# Varying an antibody against a Bacteroidales HU domain-containing protein

The starting design was an antibody Fv that sat across a loop and a neighbouring helix of an HU domain-containing protein from Bacteroidales.

Target: MSILYKTTRFADTFTGNKETNVRVQLLSWDTLDTKAFVEYLADKNNLSKGDTYKNLTMVLEGIEAVLKNGNILNLDDFGSFSLNGSFCKDKQPGENHRAESIEIKNVVFKAEKQLKKRIATAGFEKYNPERHNKRKY

Starting design: VH: EVQLVQSGAEVKKPGSSVKVSCKASGGTFSKKLLSWVRQAPGQGLEWMGVINLISGLVNYAQKFQGRVTITADESTSTAYMELSSLRSEDTAVYYCARSKSSLFDLASWGQGTLVTVSS VL: NFMLTQPHSVSESPGKTVTISCTRSSNNIDGNYVQWYQQRPGSAPTTVIYEDNKRPSGVPDRFSGSIDSSSNSASLTISGLKTEDEADYYCQSSLASERLAVFGGGTKLTVL

This is the structural model for those sequences.
Amino acid sequence: MSILYKTTRFADTFTGNKETNVRVQLLSWDTLDTKAFVEYLADKNNLSKGDTYKNLTMVLEGIEAVLKNGNILNLDDFGSFSLNGSFCKDKQPGENHRAESIEIKNVVFKAEKQLKKRIATAGFEKYNPERHNKRKY
Amino acid sequence: EVQLVQSGAEVKKPGSSVKVSCKASGGTFSKKLLSWVRQAPGQGLEWMGVINLISGLVNYAQKFQGRVTITADESTSTAYMELSSLRSEDTAVYYCARSKSSLFDLASWGQGTLVTVSS
Amino acid sequence: NFMLTQPHSVSESPGKTVTISCTRSSNNIDGNYVQWYQQRPGSAPTTVIYEDNKRPSGVPDRFSGSIDSSSNSASLTISGLKTEDEADYYCQSSLASERLAVFGGGTKLTVL
């Protein structure tokens, strides 16, 4: 239900003092692949896995197509997809910076603030092995 | 292929606890989910719970909630299942099983551990 | 929380075809992957079908799995039945969003 987290202390790189530096790590139960995501969606929505896979594939191929066509995709209340380019590492740019020296550096997703807020409504709970290993999920 | 080797048979008294081990060897599966499944004599398979071997997080069948604890030790590639407050109805063969492709396609099974609970 | 219902036993003659049903008590059988396991006496289960209709390496093509959404059921079909197919067979599905797995009650296949 809640998003689990743990905290760890780390030394300050200049002083080695561990007490004042704390970082948080959000824990993930699993890394879902496409098969698991399709099963999750189909189960949640009372759909067949086949129909769900088809719809997911349509969306993913649509994102790719929009980007190939030179657009930014902004999904309302969710986030945007865009491209970052760079020069190829193994090629020196020519004086006119020809197209063959350009590569895709990243496909970038940037979440909107509302998406982060909606996800955070799940709440956070500090991981306790005694409690979580003995309790049902 | 992943191979799973379980600890030996146990005889327990009612009210006690048992801890069964399951050591993985050989290959690896990309899925890091390990389930525990039991089978009482002459009865069917009964799923008890699952652990994600990376996160250490678990989920249990409602029937066993409060009595079962599943853990793993990454350093020894060993998972454990502990069942407390044992009753005669807990007499069963206990299996560990690893998922391979989906969440619960249990592709590799341990040999089973007989736990006998007798008064 | 759902149940998977299998017939308690089925029997058929060598060379014939048998079908073992697995009916889910609530919708939707086709929303989760179904596995089928074979278990011989004294042995751990082994997978004969995974992900509804796929066979692991080494499982003969006379084993097949199918889903029927209209009856909310899965089926294991064994054609060209052999005496070595005599075993207990379990279907298994899940609630993926709840991280739960569920076994059917099992079916004893007798080859006469």

All structures and outcomes here were predicted by a model, and none was tested experimentally. Residues are numbered sequentially along each chain.

The heavy chain gathered around target Trp29, mainly through CDR-H2. The light chain covered target Lys35, Glu39 and Asp43 on the helix, and its CDR-L1 followed the target onward from Asn46 to Lys49. Each step was built on and compared with the current lead, the best design up to that point.

## 1. Light Arg99→Gly

Light Arg99→Gly was predicted to bind worse than the starting design and was dropped. This CDR-L3 arginine had rested against target Trp29. Glycine has no side chain to offer the ring, which may have mattered, but the variant could not be placed reliably on the target.

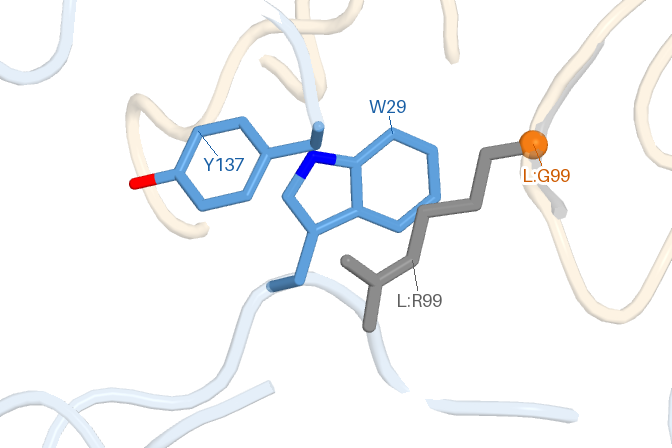
Light Arg99→Gly is overlaid on the earlier pose near target Trp29 and Tyr137, with the old side chain gray, the new orange and target residues blue. Here and below, any dashes link polar atoms that lie close in one sampled model; the discussion ignores those that don't recur across predictions.

## 2. Heavy Asn52→Lys

Computed binding went down with heavy Asn52→Lys, so asparagine stayed. From CDR-H2, it had touched target Trp29 and hydrogen-bonded to both that residue's backbone and target Asp30. No dependable pose emerged with lysine, which was probably too long to reproduce those close bonds, despite a charge complementary to the aspartate's.

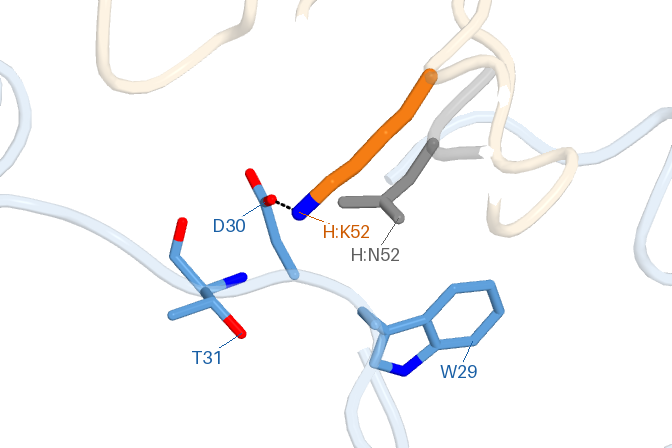
Heavy Asn52→Lys is shown with target Trp29, Asp30 and Thr31.

## 3. Light Asp30→Tyr

Light Asp30→Tyr scored below the current lead and was set aside. The CDR-L1 aspartate had lain against target Ser48 and held target Lys49 through backbone hydrogen bonds and a salt bridge. The variant's placement was uncertain, but a bulky ring may have disturbed the close approach of the two backbones.

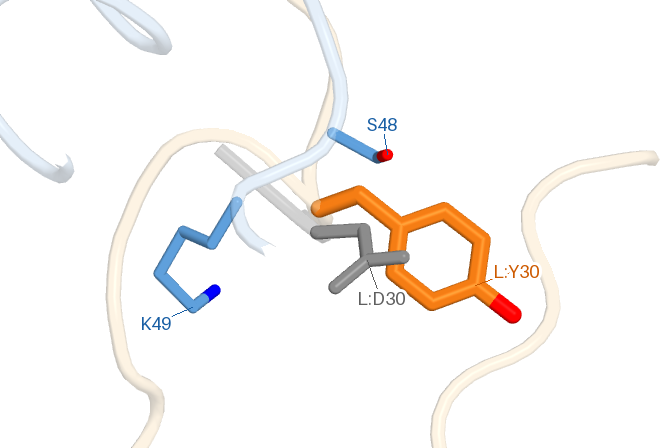
Light Asp30→Tyr is shown with target Ser48 and Lys49.

## 4. Light Gly31→Trp and Tyr33→Lys

Together, light Gly31→Trp and Tyr33→Lys were predicted to diminish binding sharply, and neither was kept. The glycine had grazed target Glu39, Ala42, Asp43, Leu47 and Lys49, while the tyrosine had packed against target Lys35, Glu39 and Lys49. The pair gave no trustworthy pose. Tryptophan may have overfilled a tight space, or lysine may have been repelled by the target's lysines.

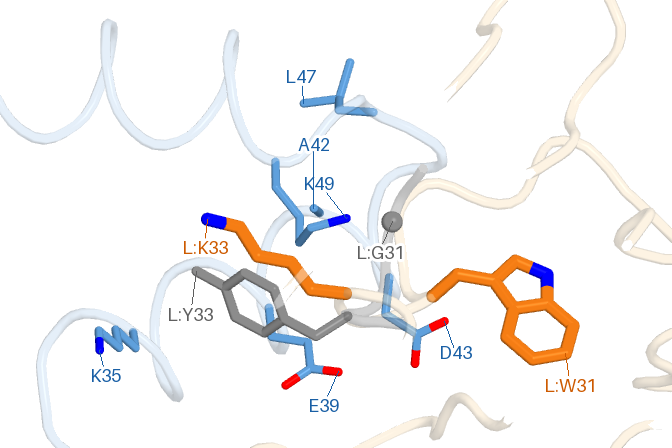
Light Gly31→Trp and Tyr33→Lys are overlaid on the earlier pose with target Lys35, Glu39, Ala42, Asp43, Leu47 and Lys49.

## 5. Light Gly31→Ser

Computed binding went up with light Gly31→Ser, and this variant became the current lead. Where glycine had only skimmed the surface, serine packed against target Ala42, suggesting room for a small side chain. Heavy Gln65, heavy Leu103 and light Asn27 gained contacts with target Lys134, Trp29 and Asn46, respectively, although light Asp30 lost its salt bridge and light Asn28 its hydrogen bond to target Leu47.

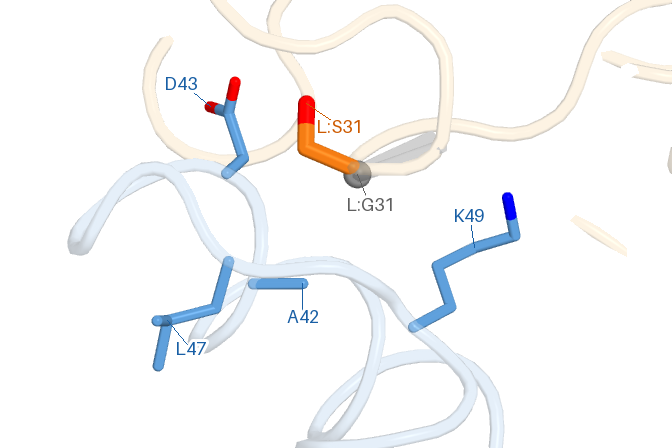
Light Gly31→Ser is shown with target Ala42, Asp43, Leu47 and Lys49.

## 6. Heavy Asn59→Tyr

Heavy Asn59→Tyr left computed binding about level and was not adopted. This CDR-H2 position exchanged contact with target Tyr137 for contact with target Met1, while heavy Leu103 came away from target Trp29. Trading one end of the target chain for the other apparently offered little.

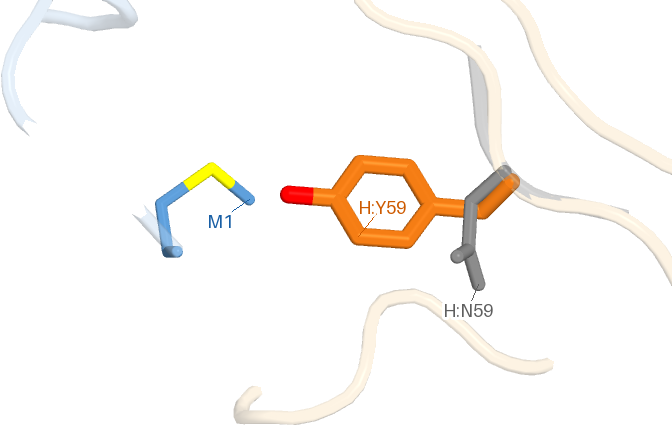
Heavy Asn59→Tyr is shown near target Met1, with the old binder overlaid on the new pose.

## 7. Light Ser31→Lys and Arg99→Ile

Combining light Ser31→Lys with Arg99→Ile gave a variant that scored far below the current lead and was discarded. The original residues had contacted target Ala42 and Trp29, respectively, but their replacements could not be positioned with confidence. Crowding by lysine, loss of the arginine or both could have been responsible.

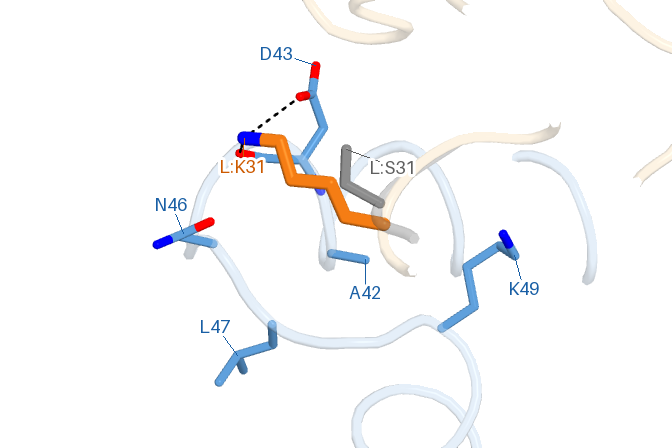
Light Ser31→Lys is shown with target Ala42, Asp43, Asn46, Leu47 and Lys49.

## 8. Light Tyr33→Thr

Light Tyr33→Thr was predicted to diminish binding, so tyrosine remained. Threonine kept the backbone hydrogen bond to target Glu39 and the contact with target Lys49, but no longer packed against target Lys35 or Glu39. Light Ser94 also lost its bond to that glutamate, among other shifts. A broad ring probably covered these long side chains better than threonine could.

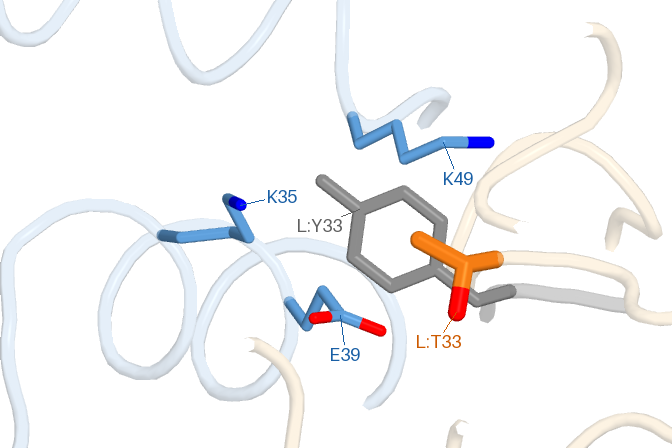
Light Tyr33→Thr is shown with target Lys35, Glu39 and Lys49.

## 9. Heavy Lys31→Arg

Heavy Lys31→Arg was predicted to boost binding and was carried forward. The CDR-H1 lysine had scarcely reached target Asp33, whereas arginine formed a salt bridge with it. Since both are positively charged, the gain likely came from arginine's longer reach and its forked, hydrogen-bonding tip.

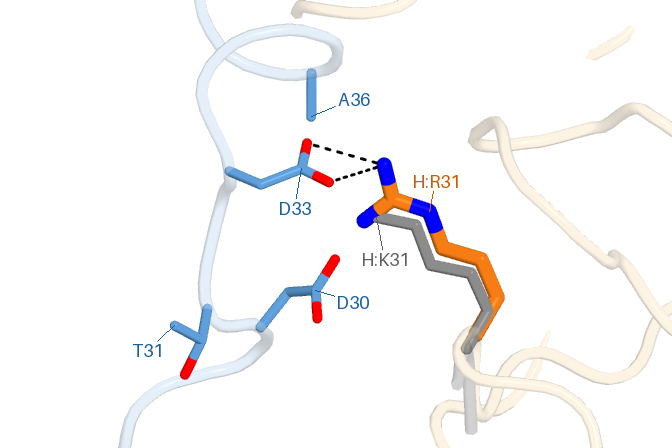
Heavy Lys31→Arg is shown with target Asp30, Thr31, Asp33 and Ala36.

## 10. Light Asn32→Ser

With light Asn32→Ser, the design scored about the same, and the current lead stood. Serine preserved the backbone hydrogen bond to target Lys49 but gave up asparagine's bonding and packing with target Asp43. Light Tyr33 also lost its bond to target Glu39. New contacts from heavy Leu103 and light Leu95 to the target helix may have compensated.

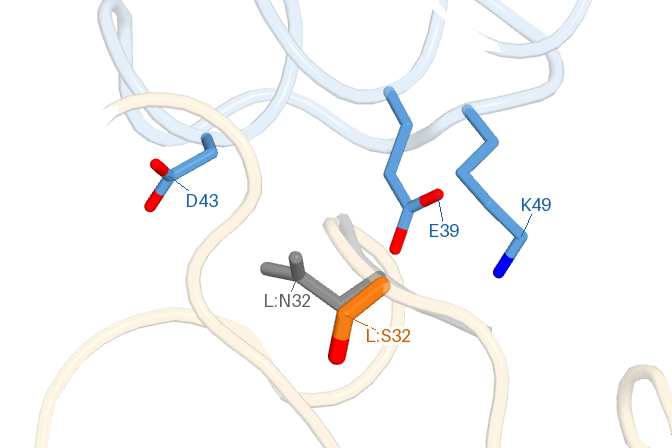
Light Asn32→Ser is shown with target Glu39, Asp43 and Lys49.

## 11. Heavy Val58→Ala and Ser101→Asp

The variant carrying heavy Val58→Ala and Ser101→Asp scored above the current lead and replaced it. In CDR-H2, alanine loosened valine's contact with target Asn133. In CDR-H3, aspartate only brushed target Lys35, as serine had, though opposite charges may have helped at a distance. Elsewhere, heavy Gln65 gained a hydrogen bond to the backbone of target Arg135, while heavy Leu103 and light Ser31 settled against target Ala36 and Asp43. Neither mutation was tried alone, so neither could take the credit.

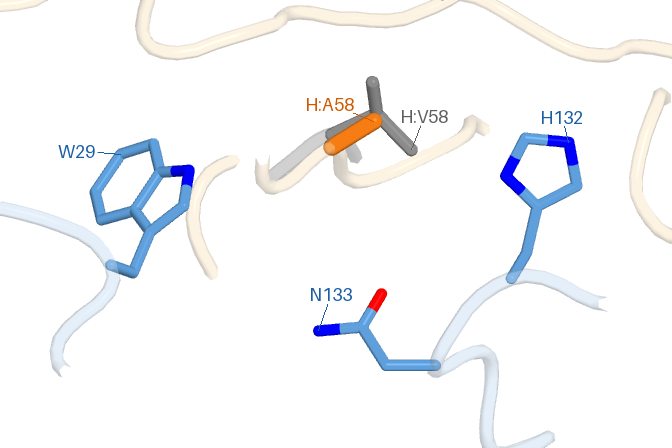
Heavy Val58→Ala is shown with target Trp29, His132 and Asn133.

## 12. Light Arg99→Leu

Light Arg99→Leu sent computed binding steeply down and was rejected. Arginine had lain against target Met1 and Trp29, but leucine met target Tyr137 instead. Heavy Leu33 and Asn52 also lost their hold on target Trp29, suggesting that the arginine helped seat both chains around it.

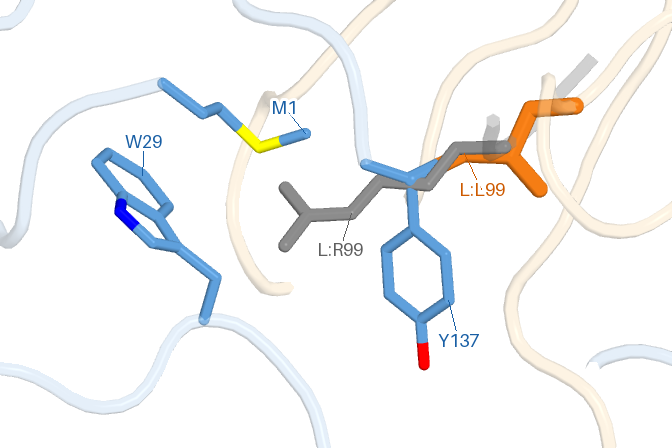
Light Arg99→Leu is shown with target Met1, Trp29 and Tyr137.

## 13. Light Asn28→Ser and Arg99→Pro

With light Asn28→Ser and Arg99→Pro, the design was predicted to bind worse, and both were left behind. Of the asparagine's contacts with target Asn46, serine retained only the hydrogen bond from its own backbone. Proline still touched target Trp29 but no longer reached Met1, and heavy Gln65 lost its bond to target Arg135. The two mutations' effects could not be separated.

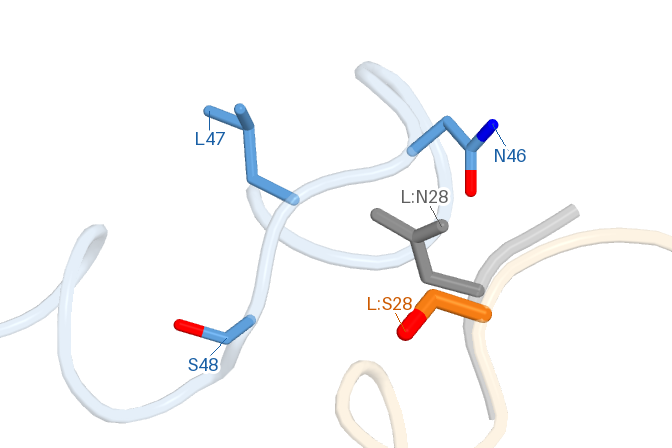
Light Asn28→Ser is shown with target Asn46, Leu47 and Ser48.

## 14. Light Asn27→Gly

Computed binding hardly moved after light Asn27→Gly, which was not retained. Glycine largely lost touch with target Asn46, and light Asn28 stopped packing there too, while light Ser31 gained a hydrogen bond to the backbone of target Leu47. The lost packing seemed either minor or readily offset.

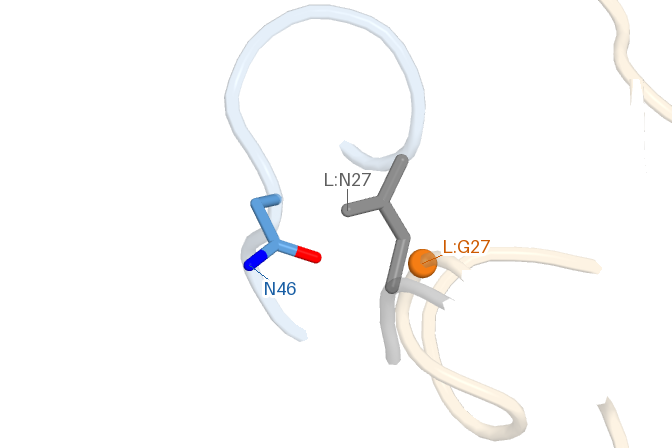
Light Asn27→Gly is shown with target Asn46.

## 15. Light Tyr33→Phe

Light Tyr33→Phe scored on a par with the current lead, which stayed in place. Phenylalanine reproduced the packing against target Lys35, Glu39 and Lys49, along with the backbone hydrogen bond. Set beside the threonine result, this suggested that the ring mattered and its hydroxyl was dispensable.

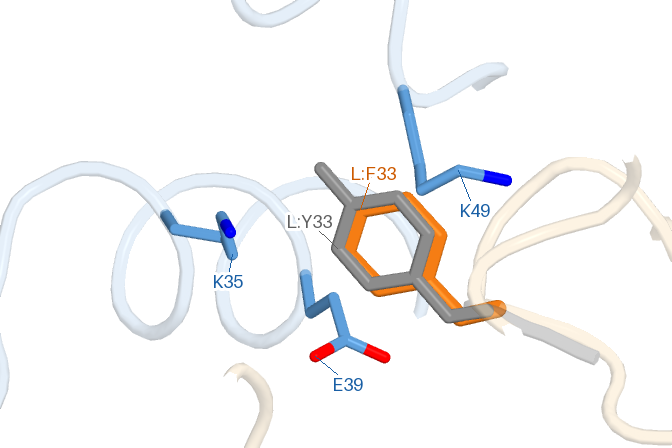
Light Tyr33→Phe is shown with target Lys35, Glu39 and Lys49.

## 16. Light Asp30→Gly

Light Asp30→Gly was predicted to bind about equally well and was not taken up. Glycine lost the contact with target Ser48 but kept the backbone hydrogen bonds to target Lys49. The salt bridge had already gone in step 5, so this position appeared to work mainly through its backbone.

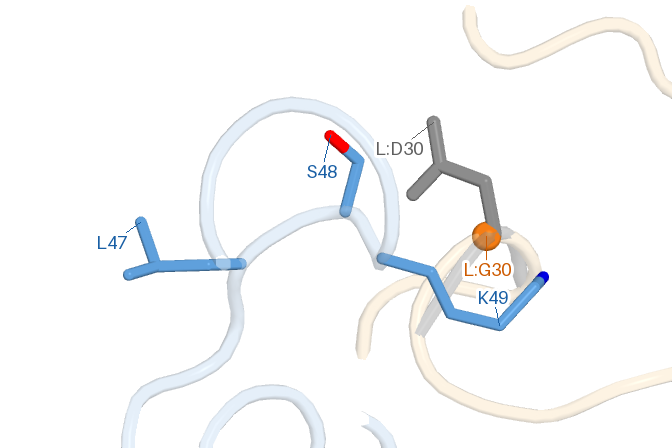
Light Asp30→Gly is shown with target Leu47, Ser48 and Lys49.

## The final design and what the predictions favored

The best design came from step 11 and carried light Gly31→Ser with heavy Lys31→Arg, Val58→Ala and Ser101→Asp. It was predicted to bind far better than the start, and its interface was modelled with confidence.

Final design: VH: EVQLVQSGAEVKKPGSSVKVSCKASGGTFSRKLLSWVRQAPGQGLEWMGVINLISGLANYAQKFQGRVTITADESTSTAYMELSSLRSEDTAVYYCARSKDSLFDLASWGQGTLVTVSS VL: NFMLTQPHSVSESPGKTVTISCTRSSNNIDSNYVQWYQQRPGSAPTTVIYEDNKRPSGVPDRFSGSIDSSSNSASLTISGLKTEDEADYYCQSSLASERLAVFGGGTKLTVL

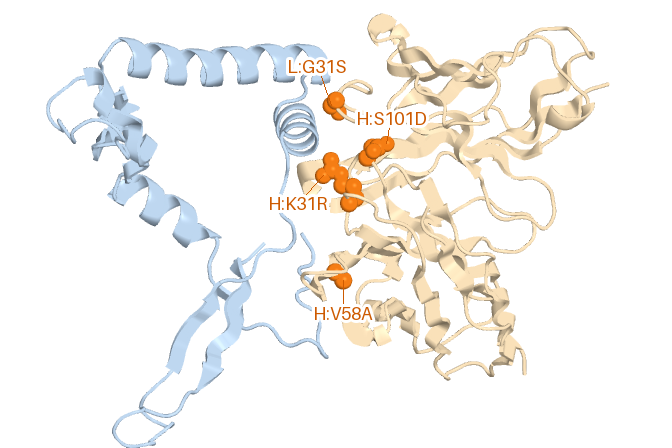
The whole final complex is shown with the target pale blue, the binder pale orange and side chains that differ from the start as orange spheres.

The predictions favored enclosing target Trp29 with heavy Leu33 and Leu57 and light Arg99, while the short, polar heavy Asn52 and Ser55 bonded to its backbone. They also favored arginine at heavy position 31 to reach target Asp33, and heavy Ala58 and Asp101 as a pair.

Along the target helix and out to target Lys49, the preferred light chain had a small serine at position 31, an aromatic ring at 33 and backbone hydrogen bonds from 30 and 32. Light positions 27, 30 and 32 each tolerated a smaller residue. Light Glu51 and Asp52 formed salt bridges with target Lys35 and Lys49, though neither was varied.

The predictions argued against lysine at heavy position 52, tyrosine at light 30 and threonine at light 33. Large residues at light 31 looked risky, but were tried only alongside other mutations. Every variant that replaced light Arg99, alone or in a pair, lowered computed binding.